Target, the flagellar protein FliJ from an unclassified Erythrobacter: MAMARTGRSGRLERIARLRAVDRLRAAESVATSGEQFDRLALLAERSRQLVNDYDSPEKSVTGGMLTYHLAFRGQLAALSHRTRNDAREAERRVEVARGDLAAADRRSEMVDKRLRVERRNAFAAAERKDWHGT

Starting design, a 69-residue minibinder: SDDDDEEKLESLEESYRKPARAFRVLAELYDEVKKMEQSEAVEAILKTLEKAMGATLAFQKALLRGMAQ

Computed backbone of the complex, before any changes:
């Protein structure tokens, strides 16, 4: 089996498979981080709606209720601030994951191009042997 | 007068309805966040939700005590 894929073409094929696995793992990271961002973005939007729904100065409670009203509104604001920041952090993680996928795609494409050239060279070399072996 | 009493009743009902609805929404959010993969960020959100739910409940209790007067 001297013509088996054990030479340079065989090594390039193994590398190409490794790059394909790396690309799949990067794509999975984009999907996972995207799902986390979607959940946190929804949470942030609902938290913002709570603040808007219950932040009415015209409905201020007076007397002994004022302290409780302010604590209630303060906690809604704290939740909205926290969830907005976490959603922004998750968005940044998606951007990083997308960049990693783009890099994995480029590495895979480079190896695929080299493999096509190597296969073409191997074909040309085999044609020369057949011609001389006549 | 009856007009003054009606306005006060509507104001009291809205005052109670706001924190009651807020608590229900907060409880729903709590349940959704508990489904997320555990992390420091998720734990901090859960603690923030617990504090908000506690403040909401305290406000509801104070309103009910005031209405019982």
């Amino acid at each position: 089996m001297a013509m088996a894929r054990t030479g340079r073409s065989g090594r390039l094929e193994r590398i190409a498979r490794l790059r394909a696995v790396d690309r799949l793992r990067a794509a999975e990271s984009v999907a996972t981080s995207g799902e986390q961002f979607d959940r946190l973005a929804l949470l942030a939007e609902r938290s913002r709606q709570l603040v808007n729904d219950y932040d009415s100065p015209e409905k201020s409670v007076t007397g002994g209720m004022l302290t409780y009203h302010l604590a209630f509104r303060g906690q809604l604001a704290a939740l909205s601030h926290r969830t907005r920041n976490d959603a922004r952090e998750a968005e940044r993680r998606v951007e990083v994951a997308r960049g990693d996928l783009a890099a994995a795609d480029r590495r895979s494409e480079m190896v695929d191009k080299r493999l096509r050239v190597e296969r073409r060279n191997a074909f040309a070399a085999a044609e020369r042997k057949d011609w001389h072996g006549t | 007068s009856d007009d003054d009493d009606e306005e006060k009743l509507e104001s009291l009902e809205e005052s109670y309805r706001k924190p009651a609805r807020a608590f229900r929404v907060l409880a729903e959010l709590y349940d959704e966040v508990k489904k997320m993969e555990q992390s420091e960020a998720v734990e901090a959100i859960l603690k923030t939700l617990e504090k908000a739910m506690g403040a909401t409940l305290a406000f509801q209790k104070a309103l009910l005590r005031g209405m019982a007067q």

The site was a largely helical face of FliJ, with leucines (L40, L43, L50, L76, L79) and aromatics (Y54, Y68, F72) bordered by polar residues such as R46, Q75 and R82. The binder met it with two helices and the loop between them. All structures and binding outcomes here were computed, and none was measured.

## Mutant 1

The L29I/M36F mutant was predicted to bind less strongly than the incumbent, the best design so far, which here was the starting one. On helix 1, I29 kept target R46 but lost L43. In the loop, F36 kept target R39 but lost L40. Thinner leucine coverage may explain the drop, though neither replacement was tested alone.

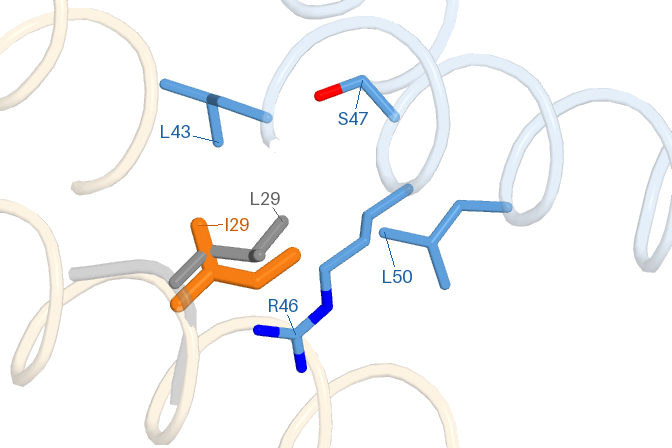
L29I beside target L43, R46 and L50, with the old side chain gray, the new one orange and target residues blue. The close-ups each come from a single predicted structure, whose polar contacts are dashed; the description keeps to bonds found in a majority of the models.

## Mutant 2

E14L/L26M/E28D performed far worse than the incumbent in the prediction. M26 held target L76 but let go of L50. D28 lost the salt bridge to target R46, plausibly because aspartate is a carbon shorter than glutamate. Binder position 14 had no stable contact before or after.

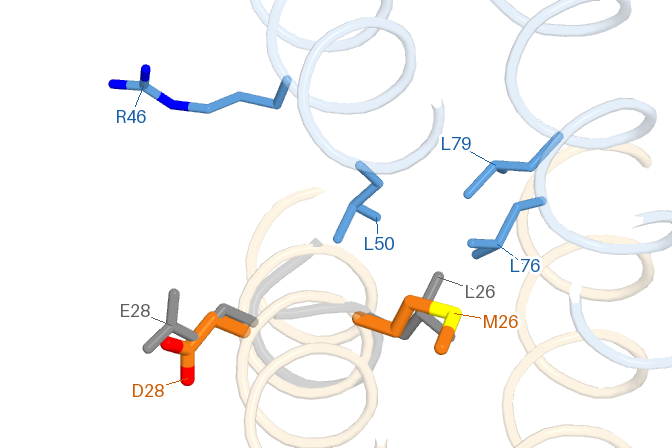
L26M and E28D with target R46, L50 and L76.

## Mutant 3

Together, L49V and F59Q sharply weakened predicted binding. On helix 2, V49 still lay against target L79. The F59 ring had contacted target V61, Y68, H69 and F72, whereas glutamine retained only Y68, suggesting that this aromatic patch needed a ring.

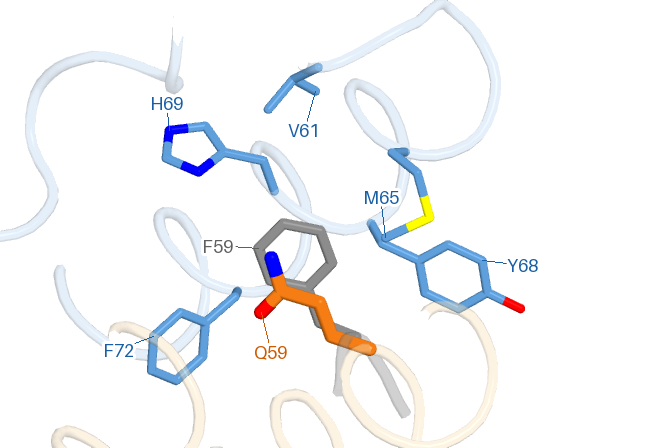
F59Q with target V61, Y68, H69 and F72.

## Mutant 4

V25Y/I45K/A55I appeared to bind far less strongly than the incumbent in the model. No reliable pose emerged, so the new contacts were unknown. Binder V25 had rested on target L50, I45 on L43, R82 and D86, and A55 on Q75. Added bulk, or a charge beside target L43 and R82, could have disrupted the fit.

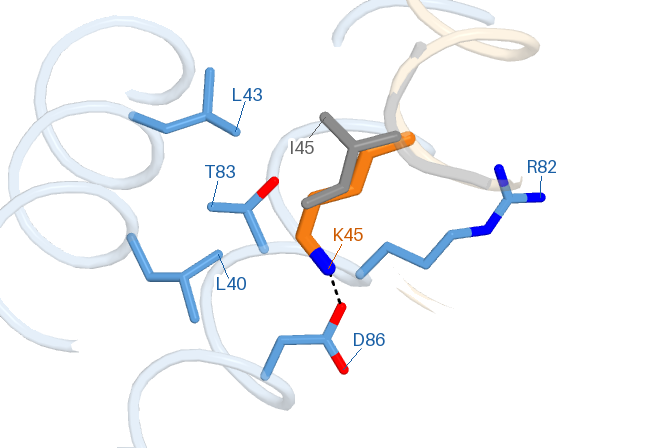
I45K with target L43, R82 and D86.

## Mutant 5

L29M/L49I/L63M performed on par with the incumbent in the prediction and was not kept. M29 preserved the contacts with target L43 and R46, I49 stayed on L79, and M63 settled against M65, which leucine had only grazed. Binder F59 lost target V61 without evident cost.

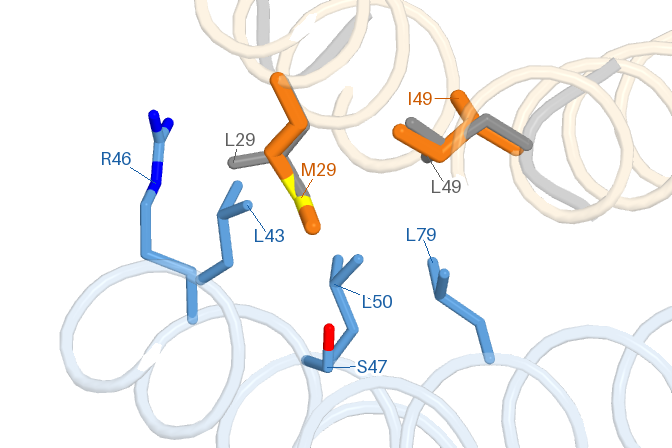
L29M and L49I with target L43, R46 and L79.

## Mutant 6

A22Q, A55G and T56D together greatly weakened predicted binding, leaving no dependable pose. Binder A22 had sat against target Y54 and F72, and T56 against F72, so the replacements may have forced polar groups onto an aromatic surface. Glycine also removed the methyl facing target Q75 and may have loosened helix 2.

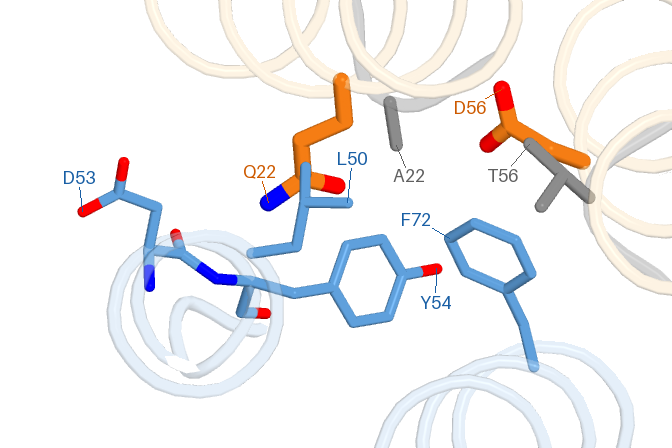
A22Q and T56D with target Y54 and F72.

## Mutant 7

L49N/A52V/A58V was predicted to bind much less strongly than the incumbent. Polar N49 hardly reached target L79, which leucine, isoleucine and valine had all covered. V52 added target F72 and L76 to its Q75 contact, and V58 stayed on Y68. However, binder L26 lost target L76 and I45 lost L43, hinting that the larger side chains had shifted the fit.

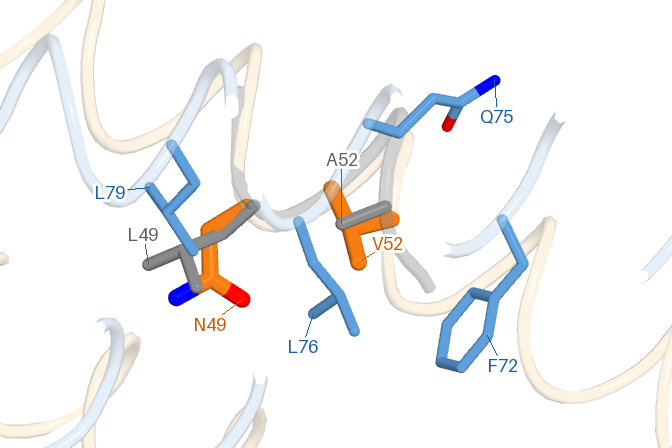
A52V and L49N with target F72, Q75, L76 and L79.

## Mutant 8

Against the target, K18L/K51R was expected to do about as well as the incumbent, which stayed in place. L18 retained both the packing and the backbone hydrogen bond with target Y54, neither of which apparently needed a charge. R51, like the lysine, only brushed target Q75.

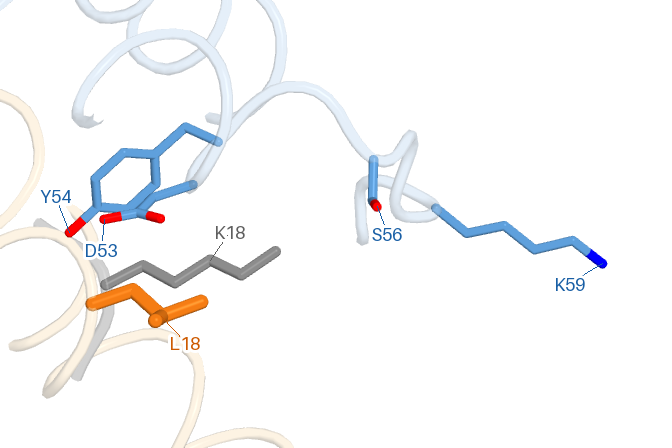
K18L with target D53 and Y54.

## Mutant 9

The effect of L29I/M36L/A55V was to weaken predicted binding greatly. This time I29 kept both target L43 and R46, so isoleucine could reach them. L36, like F36 earlier, kept target R39 but lost L40. V55 spread from target Q75 onto A71 and F72 while binder A52 lost Q75, possibly through crowding.

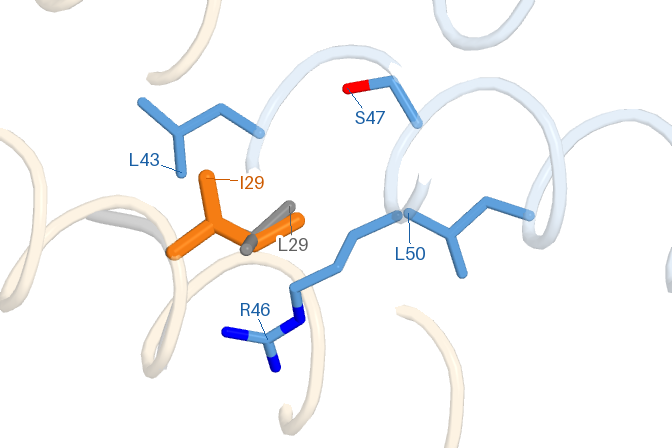
L29I with target L43, R46 and L50.

## Mutant 10

A52T/A55L was modelled as binding far less strongly than the incumbent. Both residues kept target Q75, with T52 adding F72 and L55 adding A71, but binder L26 lost target L76. Extra bulk on this face of helix 2 may have propped the binder away from the target.

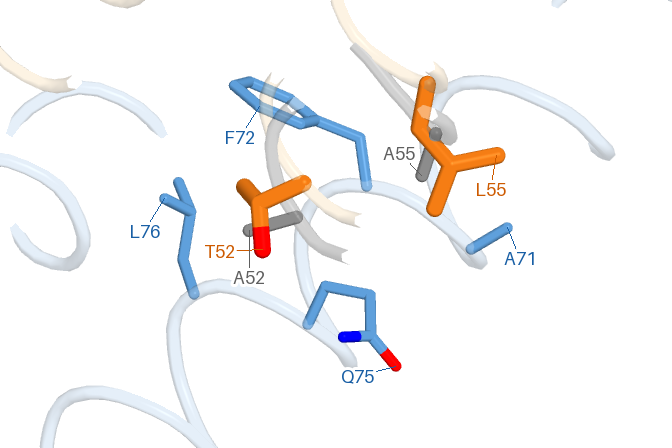
A55L and A52T with target A71, F72, Q75 and L76.

## Mutant 11

R21K/V25T performed level with the incumbent in the prediction and was not carried forward. K21 skimmed target Y54 as arginine had. T25, close to valine in shape, kept target L50, so a hydroxyl seemed tolerable there.

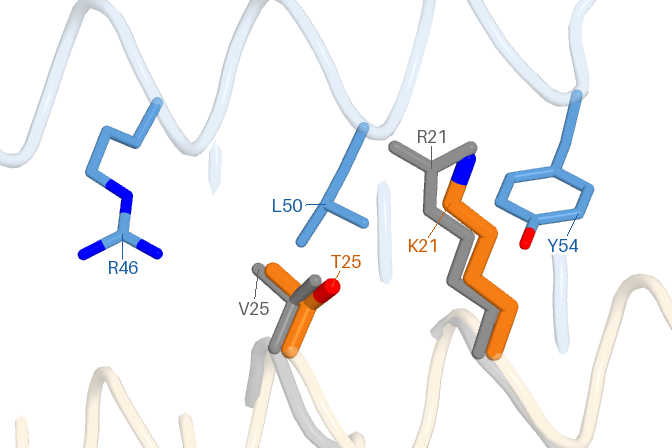
V25T and R21K with target L50 and Y54.

## Mutant 12

L26V with A58H cut predicted binding severely, and the binder could not be placed with confidence. Valine may have been too short to span target L50 and L76 as L26 had. Histidine may equally have been too large for the place of binder A58 against target Y68.

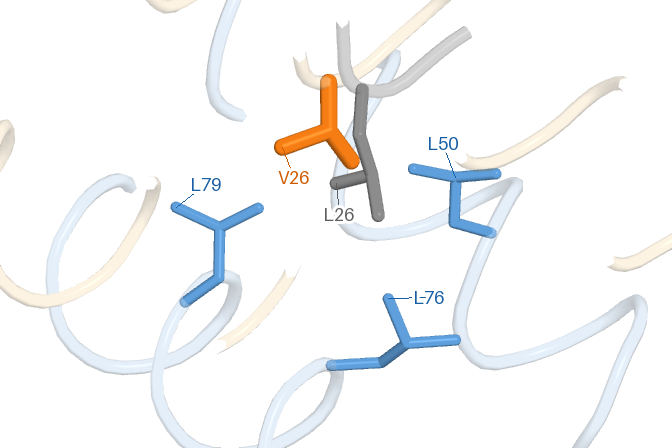
L26V with target L50, L76 and L79.

## Mutant 13

E6R/T48S/F59Y was predicted to bind more strongly than the incumbent and replaced it. Y59 lost target V61 but kept Y68, H69 and F72, and gained a hydrogen bond to H69. S48 gave up threonine's packing on target L79, and binder position 6 stayed out of steady contact. Elsewhere, binder K18 hydrogen-bonded to the backbone of target D53, and A44 met R82. A ring with an added polar contact was a plausible source of the gain, but F59Y was not isolated.

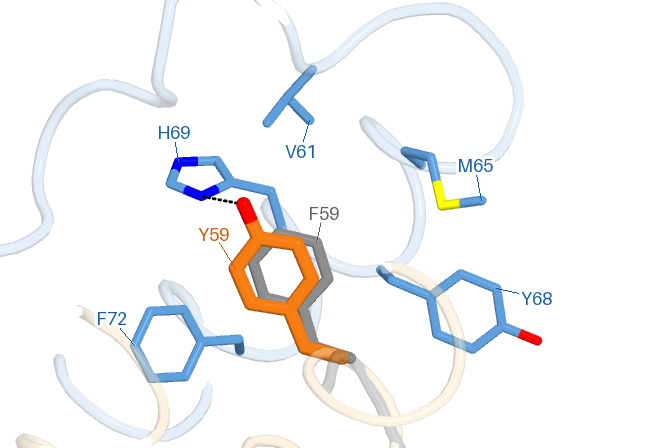
F59Y with target V61, Y68, H69 and F72.

## Mutant 14

S48P/Y59D fared far worse than the new incumbent in the prediction, with no trustworthy pose. Aspartate removed the ring facing target Y68, H69 and F72, as glutamine had earlier. Proline, in place of a serine that made only glancing contacts, could also have kinked helix 2.

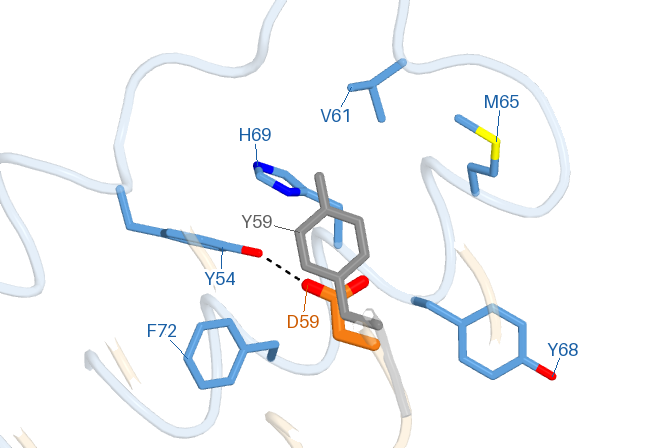
Y59D with target Y68, H69 and F72.

## Mutant 15

P19A and F23Y together strengthened predicted binding, and this mutant became the incumbent. P19 had scarcely met target Y54, whereas A19 made a backbone hydrogen bond to it, as binder K18 and A22 lost theirs. Further up helix 1, S11 engaged target K59 and L12 met S60, though S15 lost packing on E58. Removing proline may have let the helix settle along this target loop. Binder position 23 had no lasting contact either way, but an indirect contribution remained possible.

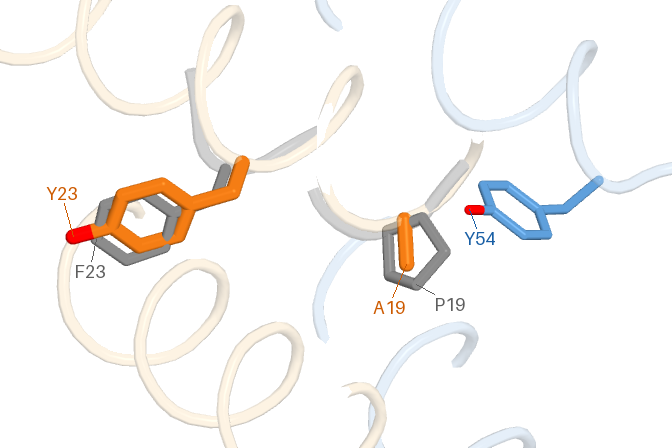
P19A with target Y54.

## Mutant 16

E32R/V33I was computed to bind about as strongly as the incumbent and was not kept. R32 gained target L42, and I33 stayed on L43. Binder M36 picked up target Q36 and L49 picked up L43, but E28 lost its salt bridge to R46, A44 lost R82 and I45 lost L43. These shifts may have cancelled out.

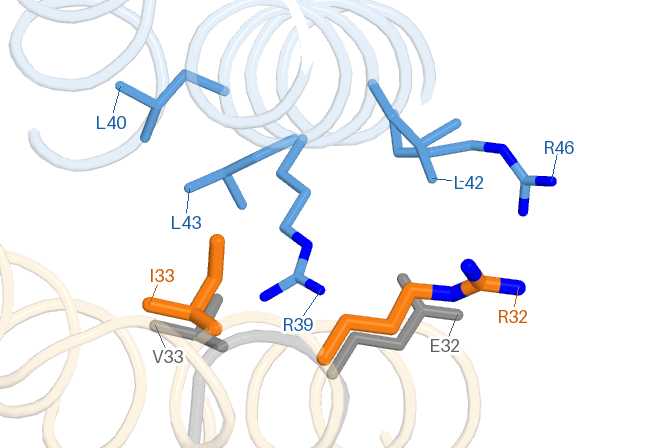
V33I and E32R with target L42, L43 and R46.

## Mutant 17

A22W/E32Y performed worse than the incumbent in the prediction. W22 pressed on target Y54 and F72, which alanine by then touched only lightly, and Y32 gained R39 and L42. Meanwhile binder S11 lost target K59, and S15 lost its hydrogen bond to E58. The added bulk may have levered helix 1 off the target loop.

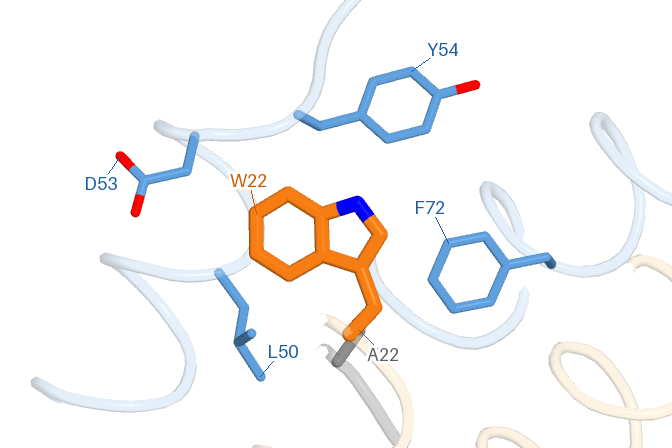
A22W with target L50, Y54 and F72.

## The resulting design

The best design was mutant 15, carrying E6R, P19A, F23Y, T48S and F59Y. Its interface was modelled with confidence, and its predicted binding was far better than at the start.

Final sequence: SDDDDREKLESLEESYRKAARAYRVLAELYDEVKKMEQSEAVEAILKSLEKAMGATLAYQKALLRGMAQ

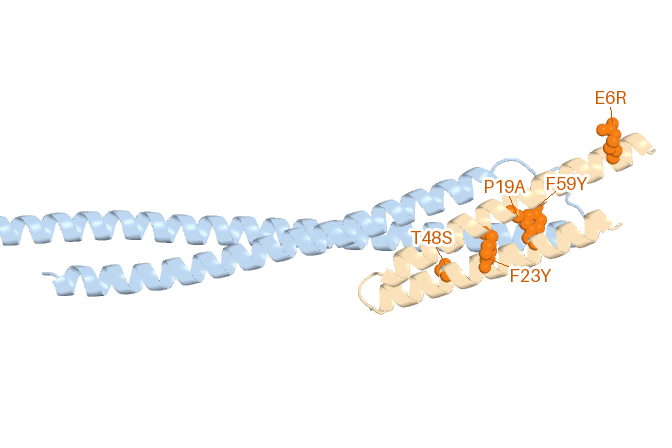
The final complex, with the target pale blue, the binder pale orange and side chains differing from the start as orange spheres.

## What the target wanted

Every mutant combined replacements, so preferences at single positions were inferences. The predictions favored an aromatic at binder position 59 against target Y68, H69 and F72, with tyrosine adding hydrogen bonds. They also favored a proline-free helix 1 running past target Y54 to the E58–S60 loop.

The target's leucines were best served by aliphatic binder residues: L26 on L50 and L76, L29, V33 and I45 on L43, M36 on L40, and L49 on L79. Similar side chains were tolerated at 25, 29, 33 and 49. Binder E28 supplied a salt bridge to target R46, although one mutant lost it at no net predicted cost.

The predictions favored keeping alanine at binder positions 22, 52, 55 and 58, where larger residues often added contacts yet always came with weaker modelled binding. They also argued against shortening L26, putting a charge at 45 or 56, making 49 polar, or removing the ring at 59.